# Reading an antibody interface with a HIT family protein

The target was a histidine triad (HIT) family protein from Propionibacteriaceae, and the binder was an antibody Fv.

Target sequence: MSCVFCSIAEGGIPADVVARDQTGLAFLDLHPKQPGHTLVIPREHVRDLGDGAAAFARIAPLVTSTVARLKAKLGASGIKLVVNSGAEAGQEVFHLHVHLVPFYGQSEKPADREAVVGLLCGDA

Starting design: VH: EVQLVESGPALVKPTQTLTLTCSFSGFSVTSRYFFLSWIRQPPGKALEWLALIGYRRNSDYITYSSSLKTRLTISKDTSKSQVVLTMTNMDPVDTATYYCARLLIFFIPASFYFDLWGRGTLVTVSS VL: QPVLTQPPSASGTPGQRVTISCSGSSSNIGRSGVSWYQQVPGTAPKLLIYGNNNRPSGVPDRFSGSKSATSASLAISGLQSEDEADYYCAAVDLTNGIRSVFGGGTKLTVL

The two are predicted to dock like this:
Amino acid sequence: MSCVFCSIAEGGIPADVVARDQTGLAFLDLHPKQPGHTLVIPREHVRDLGDGAAAFARIAPLVTSTVARLKAKLGASGIKLVVNSGAEAGQEVFHLHVHLVPFYGQSEKPADREAVVGLLCGDA
Amino acid sequence: EVQLVESGPALVKPTQTLTLTCSFSGFSVTSRYFFLSWIRQPPGKALEWLALIGYRRNSDYITYSSSLKTRLTISKDTSKSQVVLTMTNMDPVDTATYYCARLLIFFIPASFYFDLWGRGTLVTVSS
Amino acid sequence: QPVLTQPPSASGTPGQRVTISCSGSSSNIGRSGVSWYQQVPGTAPKLLIYGNNNRPSGVPDRFSGSKSATSASLAISGLQSEDEADYYCAAVDLTNGIRSVFGGGTKLTVL
């Protein structure tokens, strides 16, 4: 099965990568809800949580390390994790993905996308 | 106002190199990632995509039409908000209106479309 | 040959419904979806439909789009004389990076 997230994982579409390992890829959303809004995907194409329980379990360390990285690098005080599983729950790309949405409380947010990229994507 | 404006010669002789410039204004590149493309249309014929470049500071993503890639070079000048296309060894069959267009992309849902087109510039290749 | 296949022409009378087909592949329409453009002779193309079935502001609701796995259709209901134009479908082929592809265009005649 081939999709836009498969293309990102293969390097066919450029993305601002925050973190990666053998199981998955974390990259910035192009239309973020908050500065640093990140998507974490398994490299394996699995449709959703129902089909992808094993893949979801395998990317859990990448999810948690990415949460820690967002908090440390951007100064986020909390991270909301969202998985929309199934079209009725708002899933629009049928490749399992975890949204990481940062919240800053009273802390100053990064000013723009370039600031976020500079803080998160420079550690290649 | 948001716009794209093509500029370049109206007439080119066979074997010469064509240089086209797309100047854009009225939108910010710092908060958004988008591509600028060149697309041509011979008189009375279909649209043909030529090349694409990612326009954002520190983003150098380029693709070319596979049939024309040896003749094309696309580059950007971020300081001038410009994209430049060169096409070598021009031939009368390359006579066309050349358009600059902005390709917007969304990951969720997956969506790729040209939301903004320049008015085009006619290039005639003749001796 | 254009990568996406469209009929070269279509016609209808005012008030009728006309459809224009677009055939592609899993590497283009199947991955990227489809967009549609209207081109009145002598002008630049104008975005008509994006993301398979969305209309930008200012496009009448009598224009609609749909997609199956690797093909798409543009429908124009309540056909009007000003709809006489060329219509192009487009997608992105994602096999080797982002490469836009167009259909060959359909000349719509309003009789």
């Amino acid at each position: 099965m081939s999709c836009v997230f498969c293309s990102i994982a293969e390097g066919g579409i450029p993305a601002d990568v925050v973190a990666r390992d053998q199981t998955g890829l974390a990259f910035l959303d192009l239309h973020p809800k908050q500065p640093g809004h990140t998507l974490v995907i398994p490299r394996e194409h699995v449709r959703d949580l129902g089909d992808g329980a094993a893949a979801f379990a395998r990317i859990a360390p990448l999810v948690t390390s990415t949460v820690a990285r967002l908090k440390a690098k951007l100064g986020a005080s909390g991270i909301k994790l969202v998985v929309n599983s199934g079209a009725e729950a708002g899933q629009e790309v049928f490749h399992l993905h975890v949204h990481l949405v940062p919240f800053y409380g009273q802390s100053e947010k990064p000013a723009d996308r370039e600031a976020v990229v500079g803080l998160l994507c420079g550690d290649a | 106002e948001v716009q794209l404006v093509e500029s370049g010669p109206a007439l080119v002789k066979p074997t010469q190199t064509l240089t086209l410039t797309c100047s854009f204004s009225g939108f910010s590149v710092t908060s958004r990632y988008f591509f600028l493309s060149w697309i041509r249309q011979p008189p009375g014929k279909a649209l043909e995509w030529l090349a694409l470049i990612g326009y954002r500071r520190n983003s150098d993503y380029i693709t070319y039409s596979s049939s024309l890639k040896t003749r094309l070079t696309i580059s950007k000048d971020t300081s001038k908000s410009q994209v430049v296309l060169t096409m070598t060894n021009m031939d009368p069959v390359d006579t066309a209106t050349y358009y600059c267009a902005r390709l917007l992309i969304f990951f969720i849902p997956a969506s790729f479309y040209f939301d903004l087109w320049g008015r085009g510039t006619l290039v005639t290749v003749s001796s | 040959q254009p990568v996406l296949t469209q009929p070269p022409s279509a016609s209808g009378t005012p008030g009728q419904r006309v459809t224009i087909s677009c055939s592609g592949s899993s590497s283009n329409i199947g991955r990227s979806g489809v967009s549609w453009y209207q081109q009145v002779p002598g002008t630049a193309p104008k975005l008509l439909i994006y993301g398979n079935n969305n209309r930008p502001s200012g496009v009448p609701d009598r224009f609609s789009g749909s997609k199956s796995a690797t093909s798409a259709s543009l429908a124009i209901s309540g056909l009007q004389s000003e709809d006489e134009a060329d219509y192009y479908c487009a997608a992105v082929d994602l096999t080797n990076g982002i490469r836009s592809v167009f259909g060959g265009g359909t000349k719509l005649t309003v009789l």

Binder residues carry the prefix H: for heavy or L: for light, and unprefixed residues belong to the target. Numbering runs sequentially along each chain, without an antibody scheme. All structures and outcomes were computed, not measured.

The site combined an N-terminal stretch (Val4, Phe5, Ile8, Ile13, Pro14) with the hydrophobic Phe27, Leu30, Leu39 and Val93 and the polar His31 and Glu92. At the start, CDR-H3 covered most of it. CDR-H1 and CDR-H2 reached Pro14, CDR-L3 lay against Ile13, and L:Arg31 hydrogen-bonded to Ser2 and Ser7. Each step mutated the working design, the best so far, and was compared with it.

## 1. H:F35L

According to the prediction, the H:F35L variant bound about as well as the starting design, which was retained. H:Phe35 in CDR-H1 had rested against Pro14, whereas the smaller leucine found no lasting partner. That ring contact apparently contributed little.

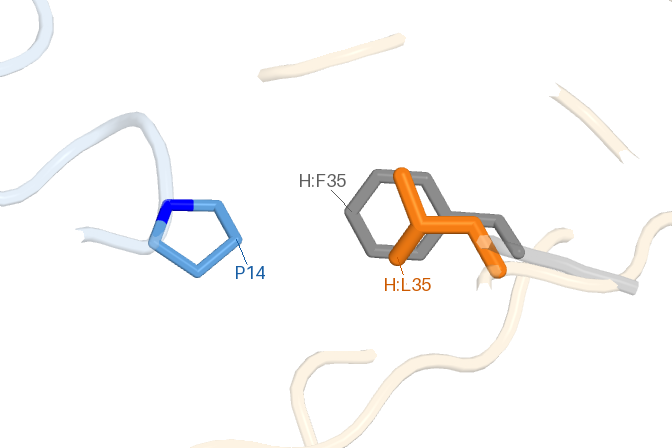
H:F35L beside Pro14, with the old side chain gray, the new one orange and the target blue. Here and below, any dashes link polar atoms that lie close in one sampled model; only those that persist from model to model count as bonds in the text.

## 2. H:S31F/H:F107E/H:F112Y

This variant's predicted grip was far looser, and it was dropped. H:Ser31 had no regular partner, but in CDR-H3, H:Phe107 had nestled among Ile8, Ile13, Phe27 and Leu30, and H:Phe112 had covered Val4. The variant could not be placed reliably. Burying a carboxylate among hydrocarbons is costly, making H:F107E the likeliest cause, though it was not tested alone.

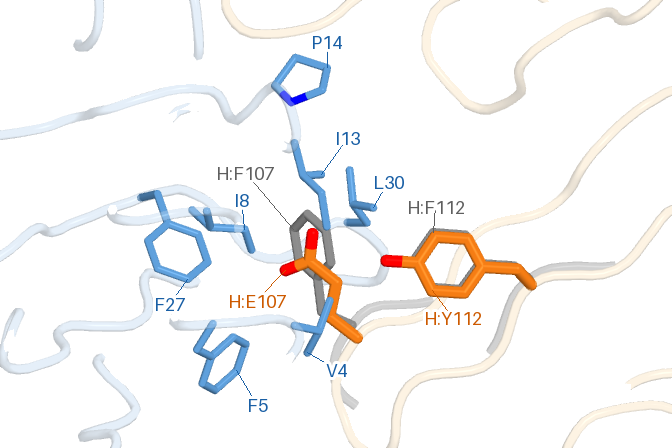
H:F107E/H:F112Y laid onto the earlier pose, with Val4, Ile8, Ile13, Phe27 and Leu30.

## 3. H:R57G

The H:R57G variant's affinity was estimated to be close to that of the working design. Neither arginine nor glycine at this CDR-H2 position engaged the target consistently, which fitted the neutral result. The arginine stayed.

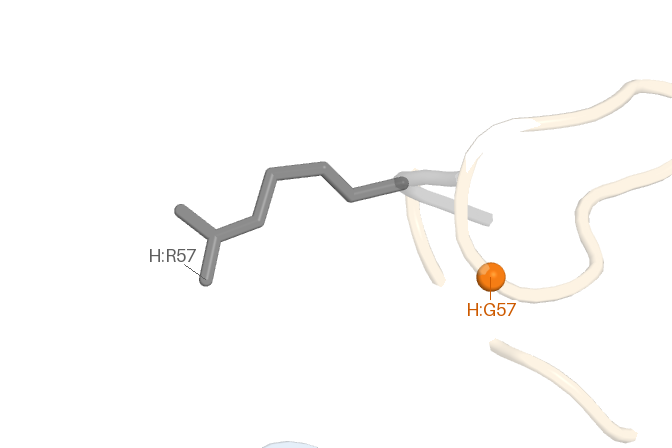
H:R57G with the old binder laid onto the new pose and no target residue near enough to draw.

## 4. H:F106K

Predicted binding improved under H:F106K, and the mutation entered the working design. Lysine lay against His31, as phenylalanine had, while neighbouring H:Phe107 lost its contact with Ile13. Lysine can pack through its methylene groups and leave its charge in water, which may have suited this polar spot, but the contacts offered no clear explanation.

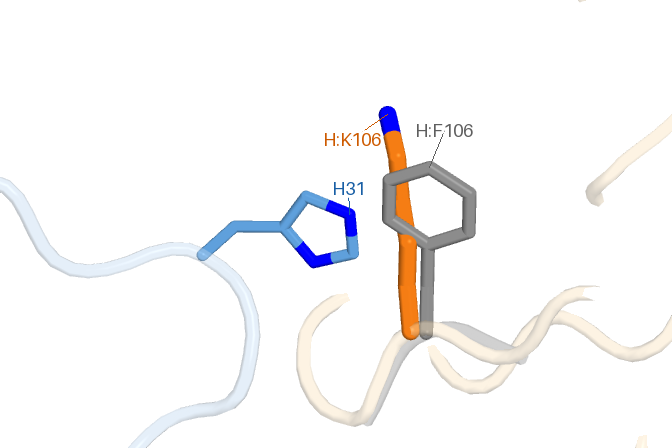
H:F106K next to His31.

## 5. H:S31D/H:I105V/H:I108T

These mutations probably impaired binding, as modelled, and were set aside. H:Asp31 brought a negative charge near Asp112, and H:Val105 kept the contact with Leu30. H:Ile108 had reached Phe5, Leu39 and Val93, but the smaller, polar threonine missed Leu39. Repulsion or poorer packing could have outweighed new contacts from H:Thr30 to Glu114 and from H:Tyr33 to the Pro14 backbone.

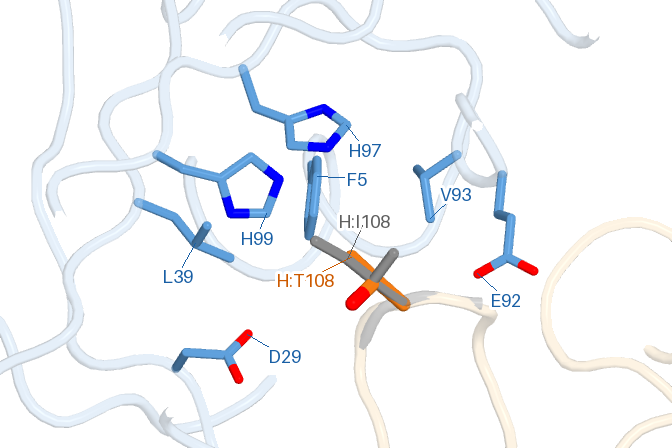
H:I108T among target residues including Phe5, Leu39 and Val93.

## 6. H:S31D/H:L104Y

The prediction had H:S31D/H:L104Y binding better than the working design, and both mutations were carried forward. H:Leu104 had lacked a stable partner, whereas tyrosine both leaned on His31 and hydrogen-bonded to it. H:Asp31 this time made no persistent contact.

Elsewhere, H:Arg32 met Asp16 and the like-charged Arg113, H:Phe35 left Pro14, and H:Tyr61 lost its hydrogen bond to the Gly12 backbone. Tyrosine's ring and hydroxyl suit a histidine and plausibly explained the gain, although the two mutations were not separated.

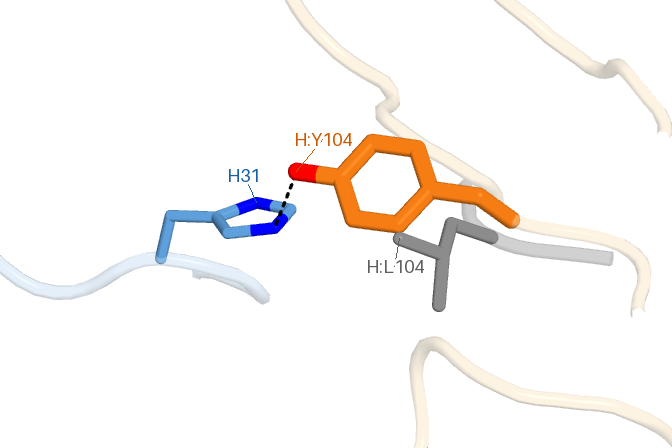
H:L104Y next to His31.

## 7. H:I105V

The H:I105V variant's modelled grip was much looser, so isoleucine stayed. Valine, just one carbon smaller, still touched Leu30 and made a backbone hydrogen bond to His31. Farther away, H:Tyr55 lost its hydrogen bond and packing with Glu114, and H:Phe107 left Val4, while the H:Phe35 and H:Tyr61 contacts lost in step 6 returned. Isoleucine's extra bulk may have helped seat the whole binder, since the local contacts did not explain so large a loss.

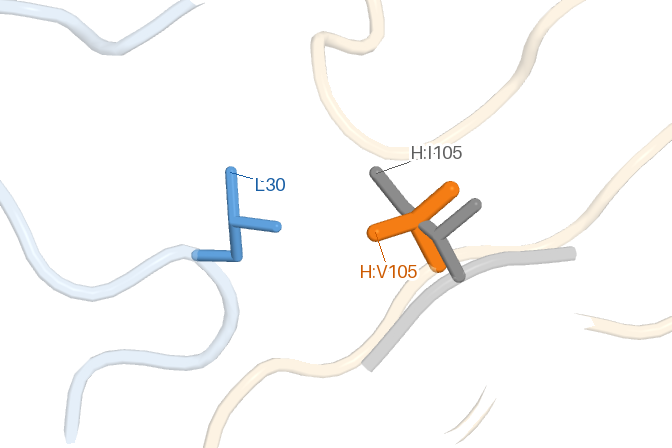
H:I105V beside Leu30.

## 8. H:K106R/H:F107K/H:A110W

This variant's affinity was estimated to be far lower, and it was discarded. Previously H:Lys106 had met His31, H:Ala110 had met Val4, and H:Phe107 had occupied its hydrophobic cluster. No trustworthy arrangement emerged afterwards. As in step 2, a charge at H:107 was the natural suspect, though tryptophan could also have crowded Val4.

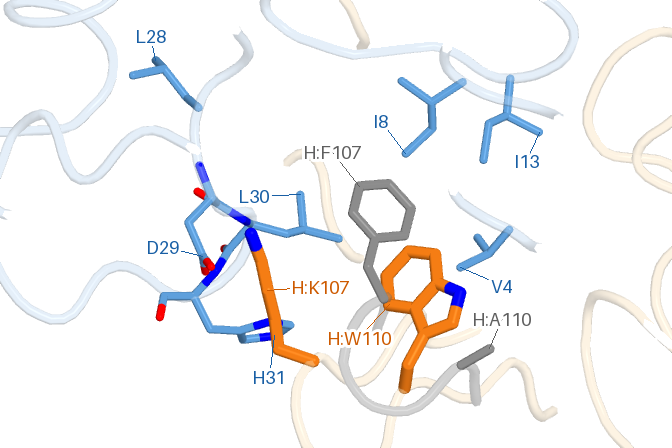
H:F107K/H:A110W laid onto the earlier pose, with Val4, Ile8, Ile13, Leu30 and His31.

## 9. L:L94Y/L:N96G

This CDR-L3 pair probably weakened binding, by the prediction, and was not kept. L:Tyr94 preserved leucine's contacts with Ile13 and Ser7, added packing against Cys3, Val4 and Ser7, and hydrogen-bonded to the Val4 backbone. Glycine gave up L:Asn96's glancing touch on Gly12. Meanwhile H:Tyr55 parted from Glu114, and H:Arg32 from Arg113, so the local gains may have come at the heavy chain's expense.

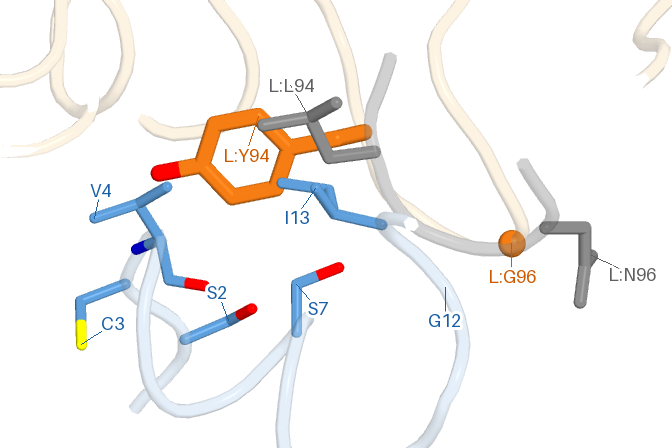
L:L94Y/L:N96G with Cys3, Val4, Ser7, Gly12 and Ile13.

## 10. H:Y33V/H:F35Y/L:L94I

Computed binding improved under these mutations, and all three joined the working design. H:Val33 touched Leu30 and His31, where tyrosine had touched only His31. H:Tyr35 merely grazed Pro14, like the phenylalanine before it. L:Ile94 kept the Ile13 contact and the backbone hydrogen bond to Ser7, and added packing against Val4 and Ser7. The two branched side chains may have fitted more snugly, but no mutation could be credited individually.

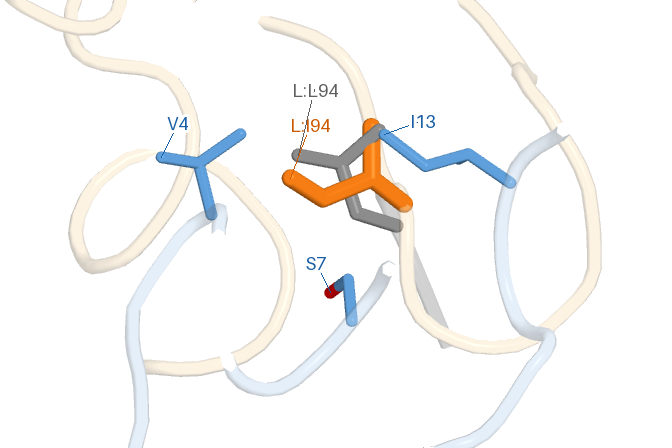
L:L94I with Val4, Ser7 and Ile13.

## 11. H:I105V/H:I108T

According to the prediction, this variant bound worse than the working design, which stood. H:Val105 only brushed Leu30 and His31, where isoleucine had sat against Leu30. H:Thr108 retained Val93 but lost Phe5 and Leu39, and the hydrogen bond from H:Tyr55 to Glu114 also went. Shortening both isoleucines seemed to leave the hydrophobic surface underfilled.

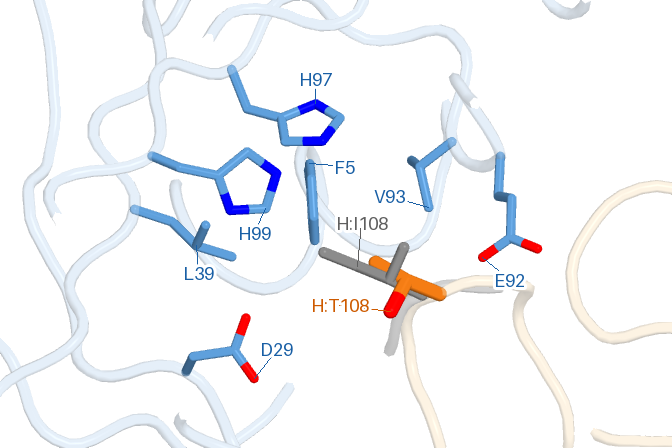
H:I108T with Phe5, Leu39, Val93 and nearby target residues.

## 12. H:I105V/H:P109S/H:S111L

The variant's computed grip was far looser, and it was rejected. H:Val105 lost Leu30, H:Ser109 lost proline's contact with Glu92, and H:111 lacked a steady partner as either serine or leucine. The binder shifted on the target, with H:Arg32 leaving Asp16 and H:Tyr55 leaving Glu114. Proline restricts the backbone, so removing it may have loosened CDR-H3, although H:I105V had already been damaging alone.

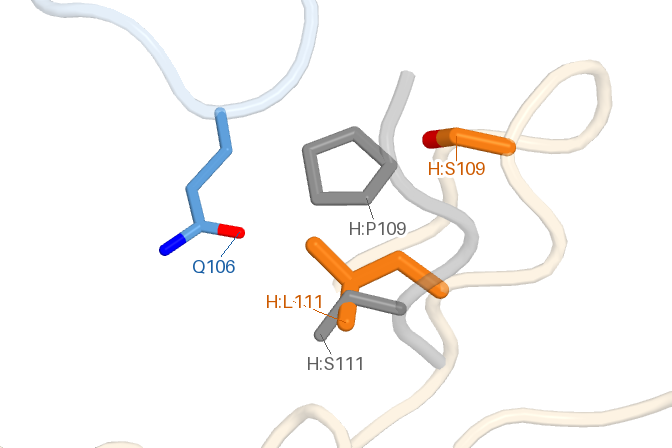
H:P109S/H:S111L near Gln106, with the old binder laid onto the new pose.

## 13. H:I105V/H:P109S

This pair's affinity was estimated to be far below that of the working design, and neither mutation was kept. Valine still met Leu30, adding a backbone hydrogen bond to His31, and serine still met Glu92. However, H:Ile108 lost Val93, and H:Tyr55 lost its hydrogen bond to Glu114. A large drop thus did not require H:S111L, but the proline's own contribution remained unresolved.

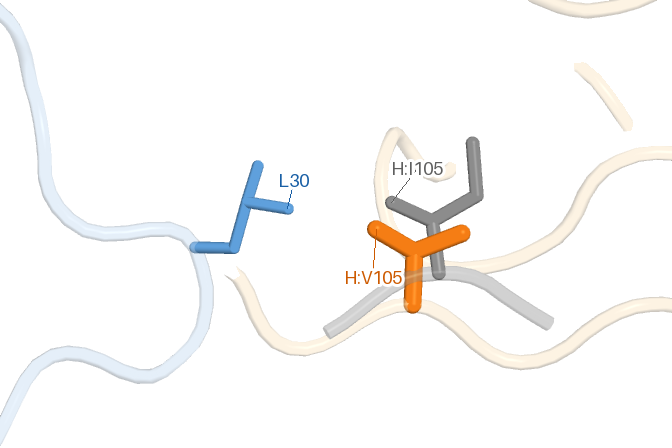
H:I105V and the target's Leu30.

## 14. H:Y61H/L:T95I/L:G97I

Predicted binding was severely impaired under these mutations, which were dropped. H:His61 stayed on Pro14, while L:Ile95 lost threonine's faint contacts with Ser7 and Gly12. L:Gly97 had shared a backbone-to-backbone hydrogen bond with Gly12, which isoleucine scarcely reached. Glycine permits close approaches and backbone angles that branched residues resist, so its loss was a plausible cause. The H:Tyr55 hydrogen bond to Glu114 also disappeared.

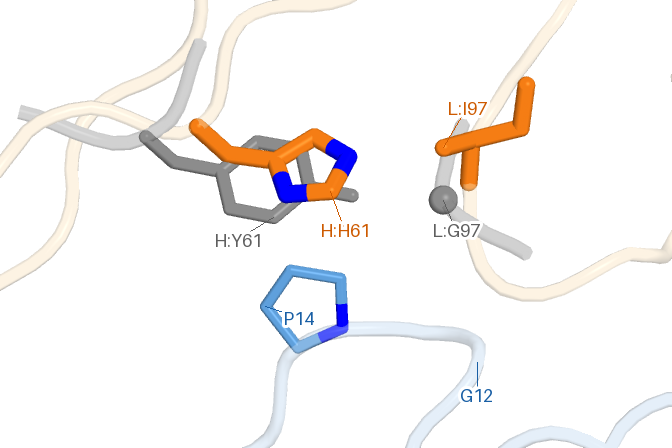
H:Y61H/L:G97I with Gly12 and Pro14.

## 15. H:V33G/H:Y61F/L:N96F

These mutations probably impaired binding greatly in the model, and the working design was unchanged. H:Gly33 kept only a trace of valine's contact with Leu30 and none with His31. H:Phe61 still covered Pro14, and L:Phe96 lost asparagine's light touch on Gly12. Both H:Tyr55 and H:Arg57 lost hydrogen bonds to Glu114. A gap at H:33 could have contributed, as could the missing hydroxyl at H:61.

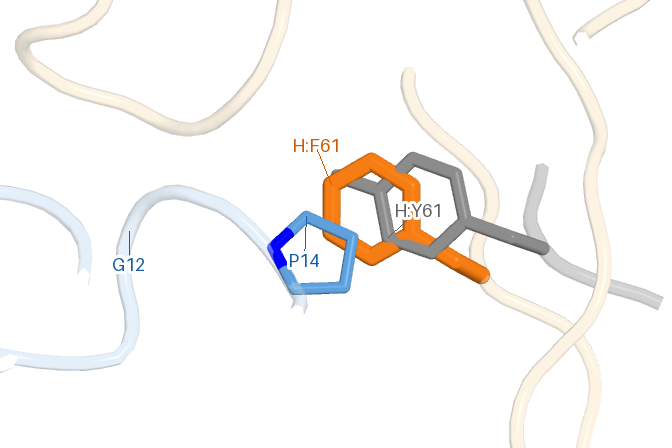
H:Y61F with Gly12 and Pro14.

## 16. H:R56L/L:G97N/L:I98F

The prediction had this variant binding far worse, and it was not adopted. H:Leu56 extended arginine's Pro14 contact to Ala15 and Asp16, but neighbouring H:Arg57 lost its salt bridge and hydrogen bond with Glu114. L:Asn97 lost the backbone bond to Gly12, and L:Phe98 kept Pro14 but left Ile13. Together with step 14, this suggested that CDR-L3's close fit mattered, without isolating the glycine.

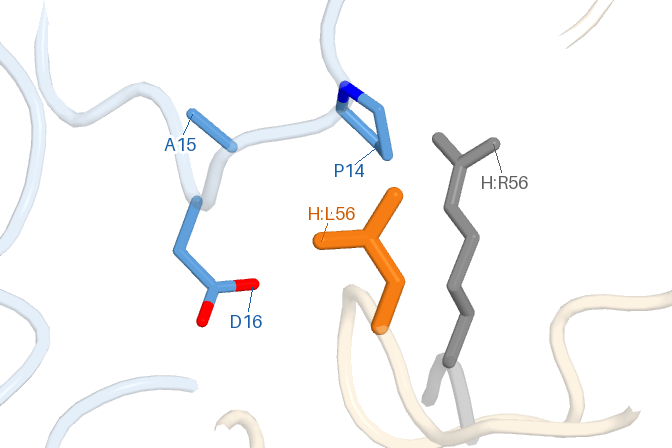
H:R56L with Pro14, Ala15 and Asp16.

## 17. H:I108T

The H:I108T variant's predicted grip was looser, so isoleucine remained. Threonine held Val93 but lost Phe5 and Leu39, while H:Arg32 left Asp16 and H:Tyr55 left Glu114. This isolated a mutation from steps 5 and 11: on its own it was harmful, presumably because a short side chain with a hydroxyl filled this hydrophobic recess poorly.

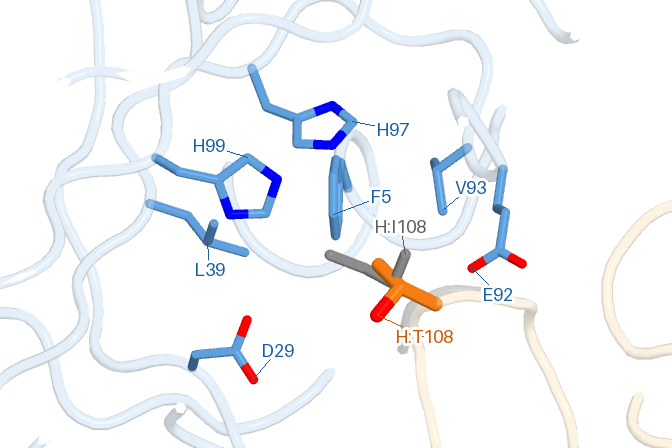
H:I108T amid Phe5, Leu39, Val93, His97 and His99.

## What the target wanted

The best design came from step 10 and carried H:S31D/H:Y33V/H:F35Y/H:L104Y/H:F106K/L:L94I. It was predicted to bind far better than the start, with a confidently modelled interface.

Final design: VH: EVQLVESGPALVKPTQTLTLTCSFSGFSVTDRVFYLSWIRQPPGKALEWLALIGYRRNSDYITYSSSLKTRLTISKDTSKSQVVLTMTNMDPVDTATYYCARLYIKFIPASFYFDLWGRGTLVTVSS VL: QPVLTQPPSASGTPGQRVTISCSGSSSNIGRSGVSWYQQVPGTAPKLLIYGNNNRPSGVPDRFSGSKSATSASLAISGLQSEDEADYYCAAVDITNGIRSVFGGGTKLTVL

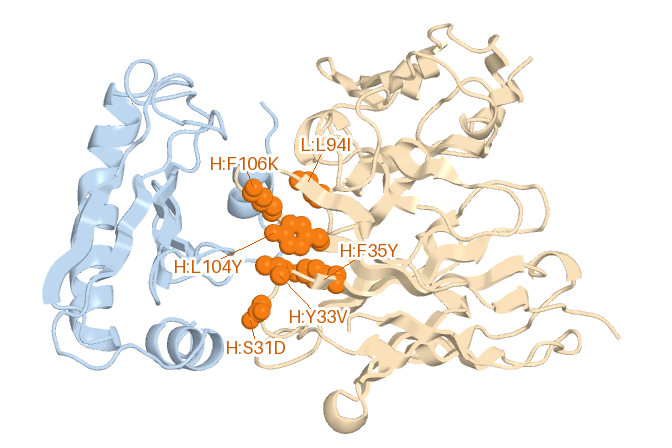
The final complex, with the target pale blue, the binder pale orange and side chains that differ from the start as orange spheres.

The predictions favoured a hydrophobic centre in CDR-H3: H:Ile105 on Leu30, H:Phe107 among Val4, Ile8, Ile13, Phe27 and Leu30, and H:Ile108 against Phe5, Leu39 and Val93. Beside His31 they preferred side chains that could pack yet carried a polar end, namely H:Lys106 and, less certainly, H:Tyr104.

Around that centre, the favoured design had compact branched residues at H:33 and L:94, glycine at L:97 against the Gly12 backbone, and L:Ile98 on Ile13 and Pro14, though this evidence came from combined mutations. H:Arg32, H:Tyr55 and H:Arg57 supplied polar partners for Glu114. Loss of the H:Tyr55 contact repeatedly accompanied weaker predicted binding, perhaps as a sign of altered seating.

The predictions argued against shortening H:Ile105 or H:Ile108 and, more tentatively, against charging H:107, stripping the side chain from H:33 or enlarging L:Gly97. They favoured added packing that left the rest of the interface largely in place.